Interviewer: The target is UMP kinase from Campylobacterota, possibly a single domain of it: MGSDLIIKATKVDGIYDKDPNKFKDAKKLDTLSYNDALIGDIEVMDDTAISLAKDNKLPIVVCNMFKKGNLLQVIKHQQGVFSMVK

The starting binder is a nanobody: QVQLVESGGGLVRTGGSLRLSCAASGSSYSISGAKWYRQAPGLQREWIATIKKILANQYASSVEGRFTGSRENEETVYLYLNNLEPEDTAVYYCEVYILSTRQNYWGQGTQVTVSS

Computed backbone of the complex, before any changes:
């Protein structure tokens, strides 16, 4: 994974298309664009940080740091449970 | 197809207040991004507010302190217009982004007229 990636470690498995606690048909998104994150008000980080990542072509990975081993799987192997903004 | 229903416009005197609402059709849609715009006669449409979910809302300087937005639920967004002035006369529009469709949607607009 090297230095070319931004990781947002959170309590959630990734980014959903709607709140999975309120909608049974909510779907975790494996990938979404920077524009989706900005326009869709995902608030994974502030808009300035997302815009900067976009300008520098740095992917953002949102993953659950409270799942045992997940962060390491994401960092070392690009595996595990996550969503990617690119 | 998603439909937006805007309401709450009308005629009000200077210093008055109105509440605008913007509702997406259907319970299976959730508003992701939400913004308010207005267009006065002969002018370009201008952004006036971005209504956030968790972070603080953003407002154009022309309305900050007088207008307040909020989200009622997953399908409905409000804009409270306070201390209205004749210069606030415009058609007010909401624009919403729905992530499950990955599309932006606009309402038809609601007229606000502020009389002196």
């Amino acid at each position: 994974m090297g230095s070319d990636l931004i990781i947002k470690a959170t309590k959630v498995d990734g980014i959903y298309d709607k709140d999975p606690n309120k909608f049974k048909d909510a779907k975790k998104l494996d990938t979404l664009s920077y524009n989706d994150a900005l326009i869709g008000d995902i608030e994974v980080m502030d808009d300035t940080a997302i815009s900067l990542a976009k300008d520098n072509k740095l992917p953002i990975v949102v993953c659950n740091m409270f799942k045992k081993g997940n962060l390491l799987q994401v960092i070392k192997h690009q595996q595990g449970v996550f969503s990617m903004v690119k | 197809q998603v439909q937006l229903v805007e309401s709450g416009g009308g005629l009000v005197r200077t210093g008055g207040s109105l509440r605008l609402s913007c509702a997406a059709s259907g319970s299976s849609y959730s508003i992701s991004g939400a913004k308010w715009y207005r267009q006065a006669p002969g002018l370009q449409r201008e952004w006036i507010a971005t209504i956030k979910k968790i972070l603080a809302n953003q407002y154009a300087s022309s309305v900050e302190g007088r207008f307040t937005g909020s989200r009622e639920n997953e399908e409905t967004v409000y804009l409270y217009l306070n201390n209205l002035e004749p210069e606030d006369t415009a058609v007010y529009y909401c624009e919403v982004y729905i992530l499950s469709t990955r599309q932006n949607y606009w309402g038809q607009g609601t007229q606000v007229t502020v009389s002196s």

How does it sit?

Designer: Every structure and outcome here is computed rather than measured. Numbering runs sequentially along each chain, not by an antibody scheme. CDR2 lies against the target's acidic Asp41, Glu43 and Asp47. CDR3 reaches its Asp17, Leu29, Asp36 and Ile39, while CDR1 meets its Lys18, Phe23 and Gly40. Each step compares a binder variant with the reference, the best design so far.

Interviewer: In CDR1, Gly33 grazes the target's Ile39, Gly40 and Asp41. Could asparagine in place of Gly33 boost binding?

Designer: No, it is predicted to reduce binding. No reliable pose emerges, perhaps because this arrangement leaves little room for a side chain.

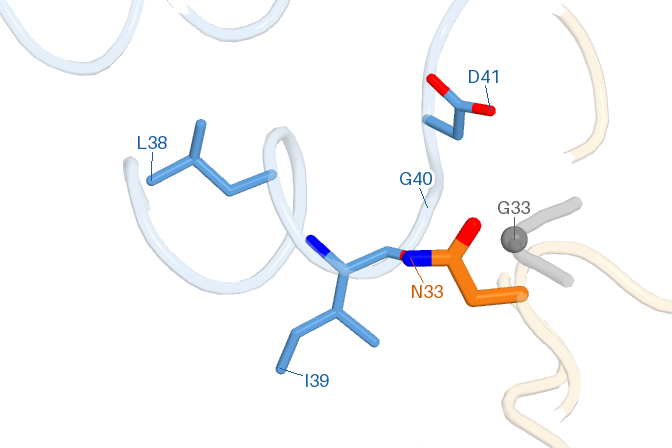
Asparagine in place of Gly33 near target Ile39, Gly40 and Asp41, with the old side chain gray, the new orange and target residues blue. Each close-up shows one of several predicted models, with close polar atoms joined by dashes; some don't hold up in repeat predictions, and the text doesn't count them.

Interviewer: In CDR3, Leu99 rests on the target's Asp17 and Leu29. Does isoleucine in place of Leu99 improve binding?

Designer: No, predicted binding is far worse, with no convincing pose. Branching nearer the backbone may fit this starting arrangement poorly.

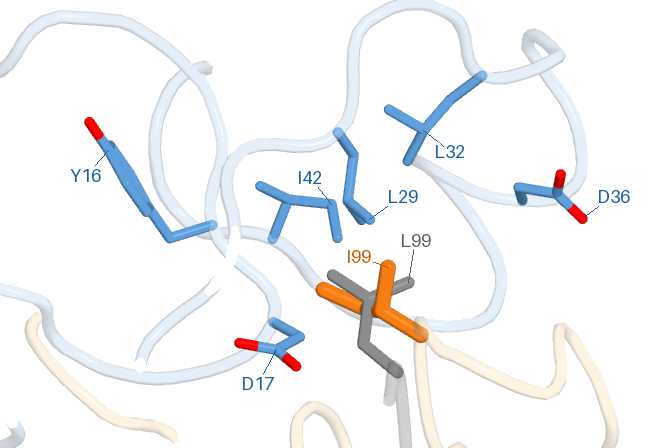
Isoleucine in place of Leu99, with target Asp17 and Leu29.

Interviewer: Ser32 hydrogen-bonds to the target's Gly40 backbone, and Lys52 forms salt bridges with its Asp41 and Asp47. Which way would glycine in place of Ser32, with aspartate in place of Lys52, move binding?

Designer: Sharply downward, in the prediction, and the pose is uncertain. Aspartate would face like charges, though the two swaps can't be judged separately.

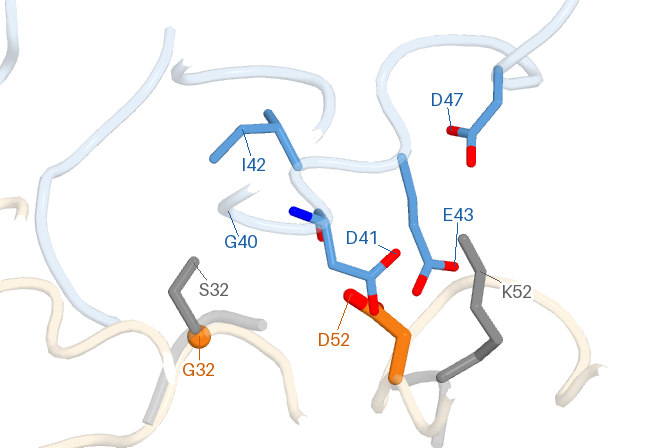
Glycine at 32 and aspartate at 52, laid onto the earlier pose by target Gly40, Asp41 and Asp47.

Interviewer: In CDR2, Leu55 touches the target's Glu43 and bonds to it through its backbone. With arginine in place of Leu55, does the binder retain less affinity?

Designer: No, it is expected to retain about the same. Arg55 pairs with the target's Asp41 and bonds to its Ile42 and Met45 backbones. But the binder's Lys52 loses Asp41, so gain and loss may cancel.

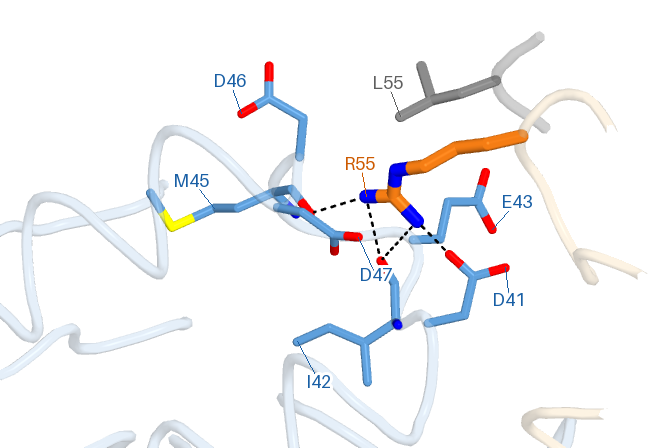
Arginine in place of Leu55, with target Asp41, Ile42 and Met45.

Interviewer: Evaluate arginine in place of both Leu55 and Lys52, the lysine that bridges to the target's Asp41 and Asp47.

Designer: Predicted affinity increases, and this becomes the reference. Both arginines form salt bridges with both aspartates, and Arg55 again reaches the target's Ile42 and Met45 backbones. Since Arg55 alone was neutral, Arg52 makes the difference here, perhaps because its broad charged tip shares the acids better.

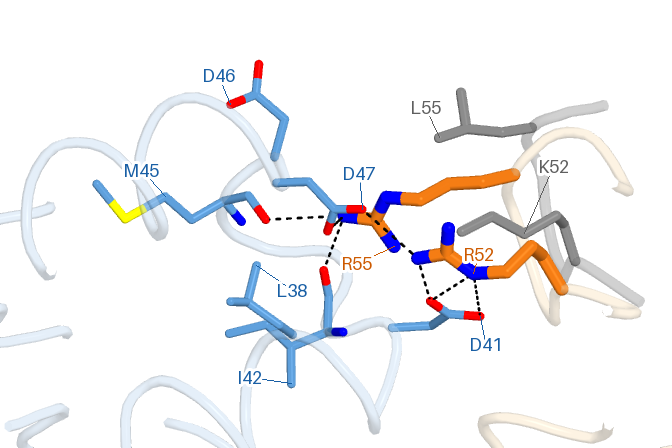
Arginines at 52 and 55 by target Asp41 and Asp47, with the old binder laid onto the new pose.

Interviewer: Gly33 now makes a backbone hydrogen bond with the target's Ile39. With asparagine in place of Gly33 here, does the binder become less sticky?

Designer: No, it is predicted to be stickier, and the reference now carries Asn33 with both arginines. Asn33 lies against Ile39, and the binder's Ser30 and Lys53 gain bonds to the target's Asp17 backbone. The arginines may have shifted the pose enough to admit a swap that failed earlier.

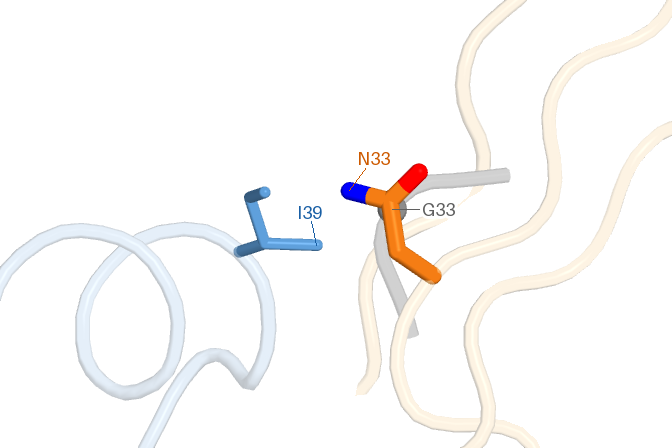
Asparagine in place of Gly33, with target Ile39.

Interviewer: Asn33 contacts the target's Ile39, while Arg55 holds its Asp41, Ile42 and Met45. Could glycine in place of Asn33, with leucine in place of Arg55, boost binding?

Designer: No, it is expected to reduce binding greatly, leaving no dependable pose. This is the starting design with only Arg52 added, which suggests the arginines work as a pair.

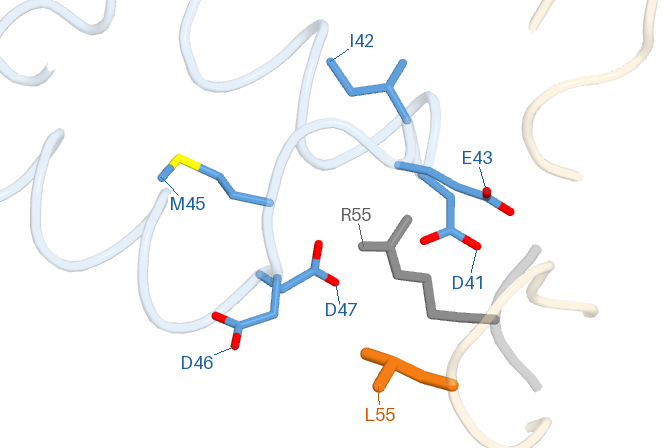
Leucine in place of Arg55, with target Asp41, Ile42 and Met45.

Interviewer: Leu99 now sits against the target's Leu29, Asp36 and Gly40. Does isoleucine in place of Leu99 improve binding in this setting?

Designer: No, it's roughly neutral in the model, so leucine stays. Ile99 meets the target's Asp17, Leu29 and Leu32. A better-anchored binder may tolerate a change of shape that the starting one couldn't.

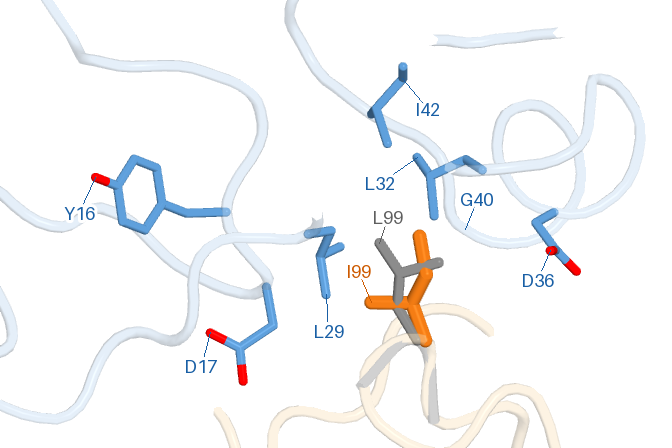
Isoleucine in place of Leu99, with target Asp17, Leu29 and Leu32.

Interviewer: In CDR3, Tyr97 hydrogen-bonds to the target's Asp36 and leans on its Ile39. Which way would valine in place of Tyr97 move binding?

Designer: Downward, by prediction. Val97 keeps Ile39 but loses Asp36, as does the binder's Arg102. Valine is probably too small to cover this stretch of helix.

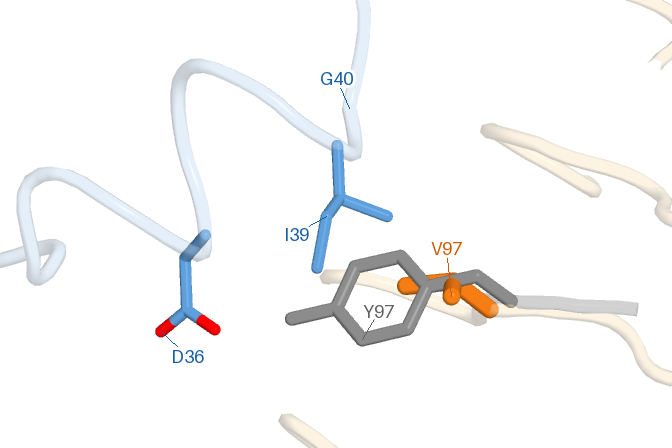
Valine in place of Tyr97, with target Asp36 and Ile39.

Interviewer: Ser32 touches the target's Gly40, as does Leu99, along with Leu29 and Asp36. With valine in place of both Ser32 and Leu99, does the binder retain less affinity?

Designer: Yes, far less is expected, and no trustworthy pose appears. Valine could crowd position 32 or fall short at 99; either might be responsible.

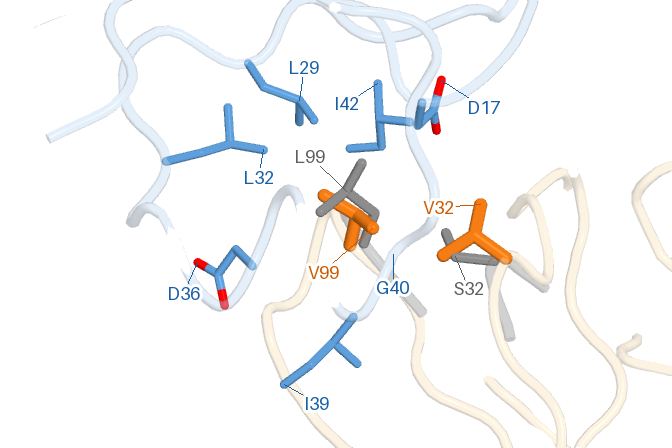
Valines at 32 and 99, with target Leu29, Asp36 and Gly40.

Interviewer: Arg52 bridges to the target's Asp41 and Asp47, and Arg55 also to Asp41. Evaluate glycine in place of Arg52 with leucine in place of Arg55.

Designer: Predicted affinity decreases steeply, without a settled pose. Removing both positive charges presumably leaves those acids unpartnered.

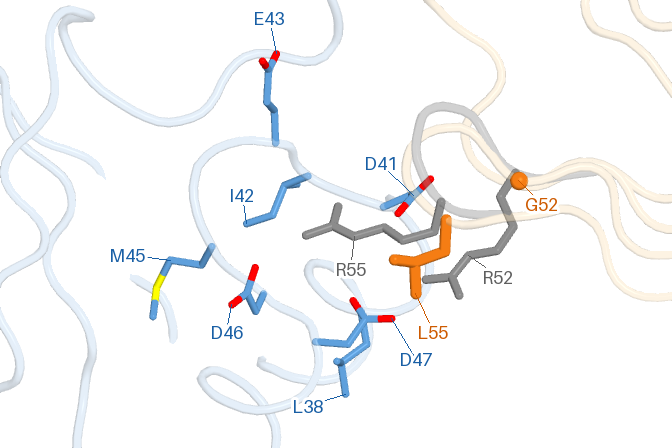
Glycine at 52 and leucine at 55, laid onto the earlier pose by target Asp41 and Asp47.

Interviewer: With tyrosine in place of Leu99, against the target's Leu29, Asp36 and Gly40, does the binder become less sticky?

Designer: Yes, much less, according to the model, which can't place it reliably. A site that takes leucine, and here isoleucine, may be too tight for a ring.

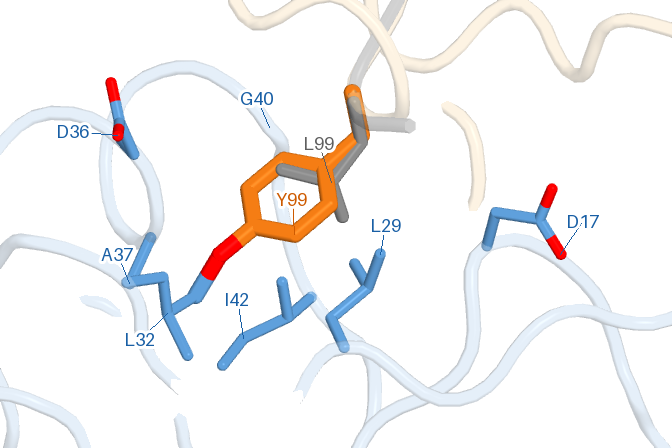
Tyrosine in place of Leu99, with target Leu29, Asp36 and Gly40.

Interviewer: In CDR1, Ser28 bonds through its backbone to the target's Lys27. Could glycine in place of Ser28 boost binding?

Designer: No, predicted binding stays level. The backbone bonds to the target's Lys18 instead, so the side chain seems dispensable.

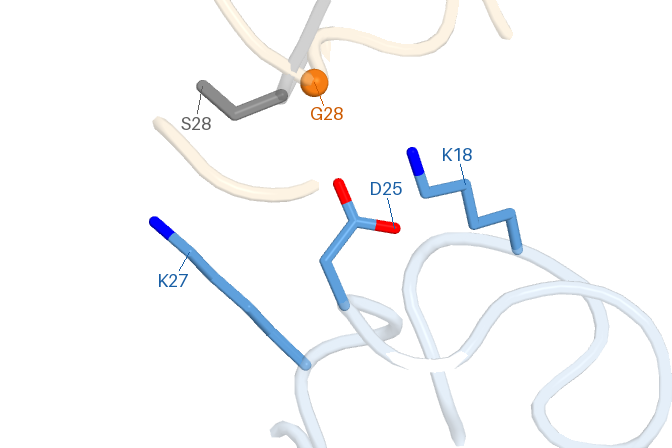
Glycine in place of Ser28, with target Lys18 and Lys27.

Interviewer: Arg55 holds the target's Asp41, Ile42 and Met45, and Arg102 its Asp36 and Thr31 backbone. Does leucine in place of Arg55, with tyrosine in place of Arg102, improve binding?

Designer: No, predicted binding is far worse, and the pose is unresolved. Losing Arg55 is a plausible cause, but the tyrosine's share is unknown.

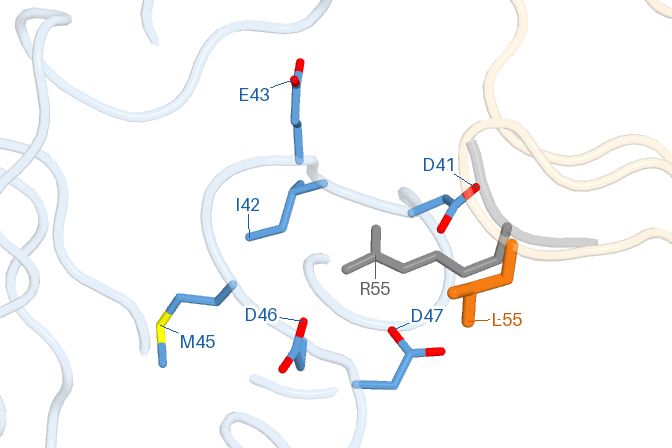
Leucine in place of Arg55, laid onto the earlier pose by target Asp41, Ile42 and Met45.

Interviewer: Which way would histidine in place of Ser28, with its backbone bond to the target's Lys27, move binding?

Designer: It stays put, in the prediction. His28 only brushes the target's Lys18 and Asp25, which suggests a permissive edge position.

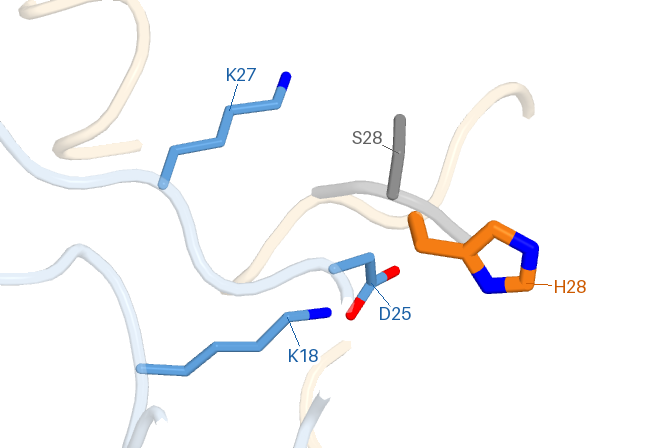
Histidine in place of Ser28, with target Lys18 and Asp25.

Interviewer: Leu99 contacts the target's Leu29, Asp36 and Gly40, and Ser100 its Asp17. With glutamate in place of Leu99 and alanine in place of Ser100, does the binder retain less affinity?

Designer: Yes, much less is expected, and no firm pose forms. Glutamate would put negative charge near two aspartates, though alanine may also contribute.

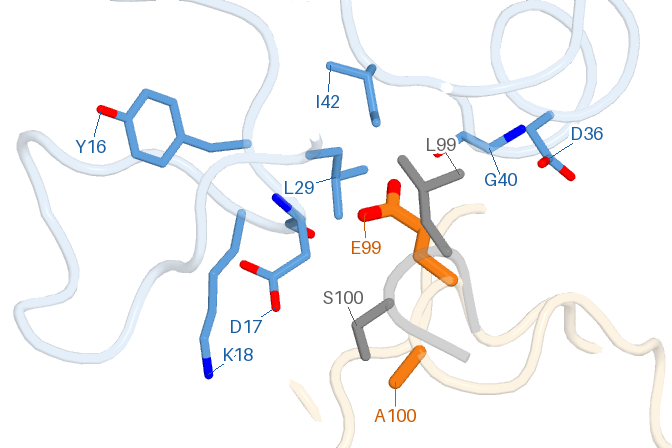
Glutamate at 99 and alanine at 100, with target Asp17, Leu29 and Asp36.

Interviewer: Evaluate phenylalanine in place of Tyr97, which hydrogen-bonds to the target's Asp36 and touches its Ile39.

Designer: Predicted affinity increases, making this the reference. Phe97 covers the target's Asp36, Ile39 and Gly40, and the binder's Leu99 regains the target's Asp17. The hydrogen bond goes, as does Arg102's salt bridge to Asp36. Set beside valine, this suggests the ring's coverage matters more than those polar links.

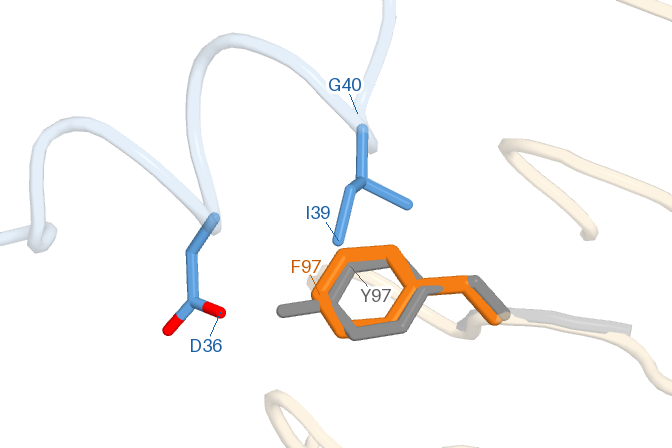
Phenylalanine in place of Tyr97, with target Asp36, Ile39 and Gly40.

Interviewer: In CDR1, Ser30 rests on the target's Lys18. With threonine in place of Ser30, does the binder become less sticky?

Designer: No, it is modelled as equally sticky, so serine stays. Thr30 just skims the target's Asp17 and Lys18, and its extra methyl apparently adds little.

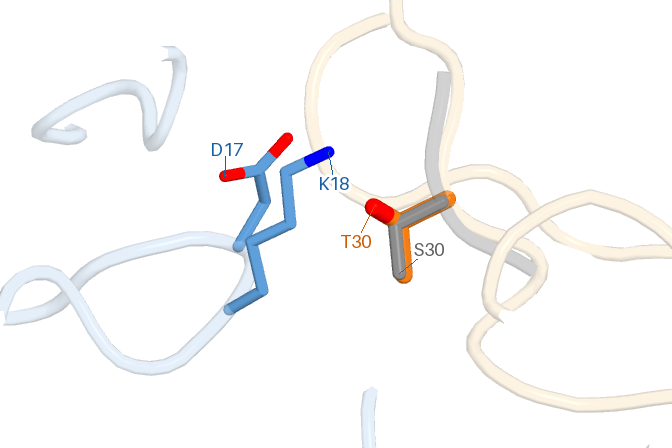
Threonine in place of Ser30, with target Asp17 and Lys18.

Interviewer: Which design comes out best overall?

Designer: The one carrying Asn33, Arg52, Arg55 and Phe97: QVQLVESGGGLVRTGGSLRLSCAASGSSYSISNAKWYRQAPGLQREWIATIRKIRANQYASSVEGRFTGSRENEETVYLYLNNLEPEDTAVYYCEVFILSTRQNYWGQGTQVTVSS

Its predicted binding is far better than the start's, though the modelled interface is only moderately certain.

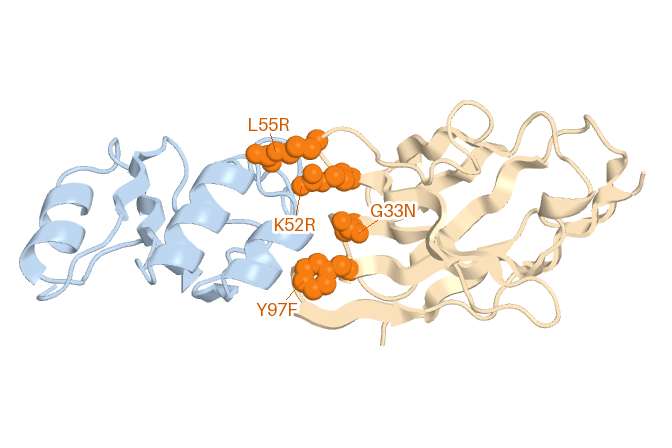
The final complex, with the target pale blue, the binder pale orange and side chains that differ from the start as orange spheres.

Interviewer: What does this target want from a binder?

Designer: The predictions favor paired arginines at binder positions 52 and 55, serving the target's Asp41, Asp47 and nearby backbone. With those present, they favor asparagine at 33 against the target's Ile39. Position 97 does best with a nonpolar ring over the target's Asp36 to Gly40, and 99 with leucine, or isoleucine in the anchored design, near its Leu29 and Leu32. Positions 28 and 30 look tolerant. The predictions argue against stripping the arginines, shrinking 97 or putting tyrosine at 99, and, from paired swaps only, against acids at 52 or 99.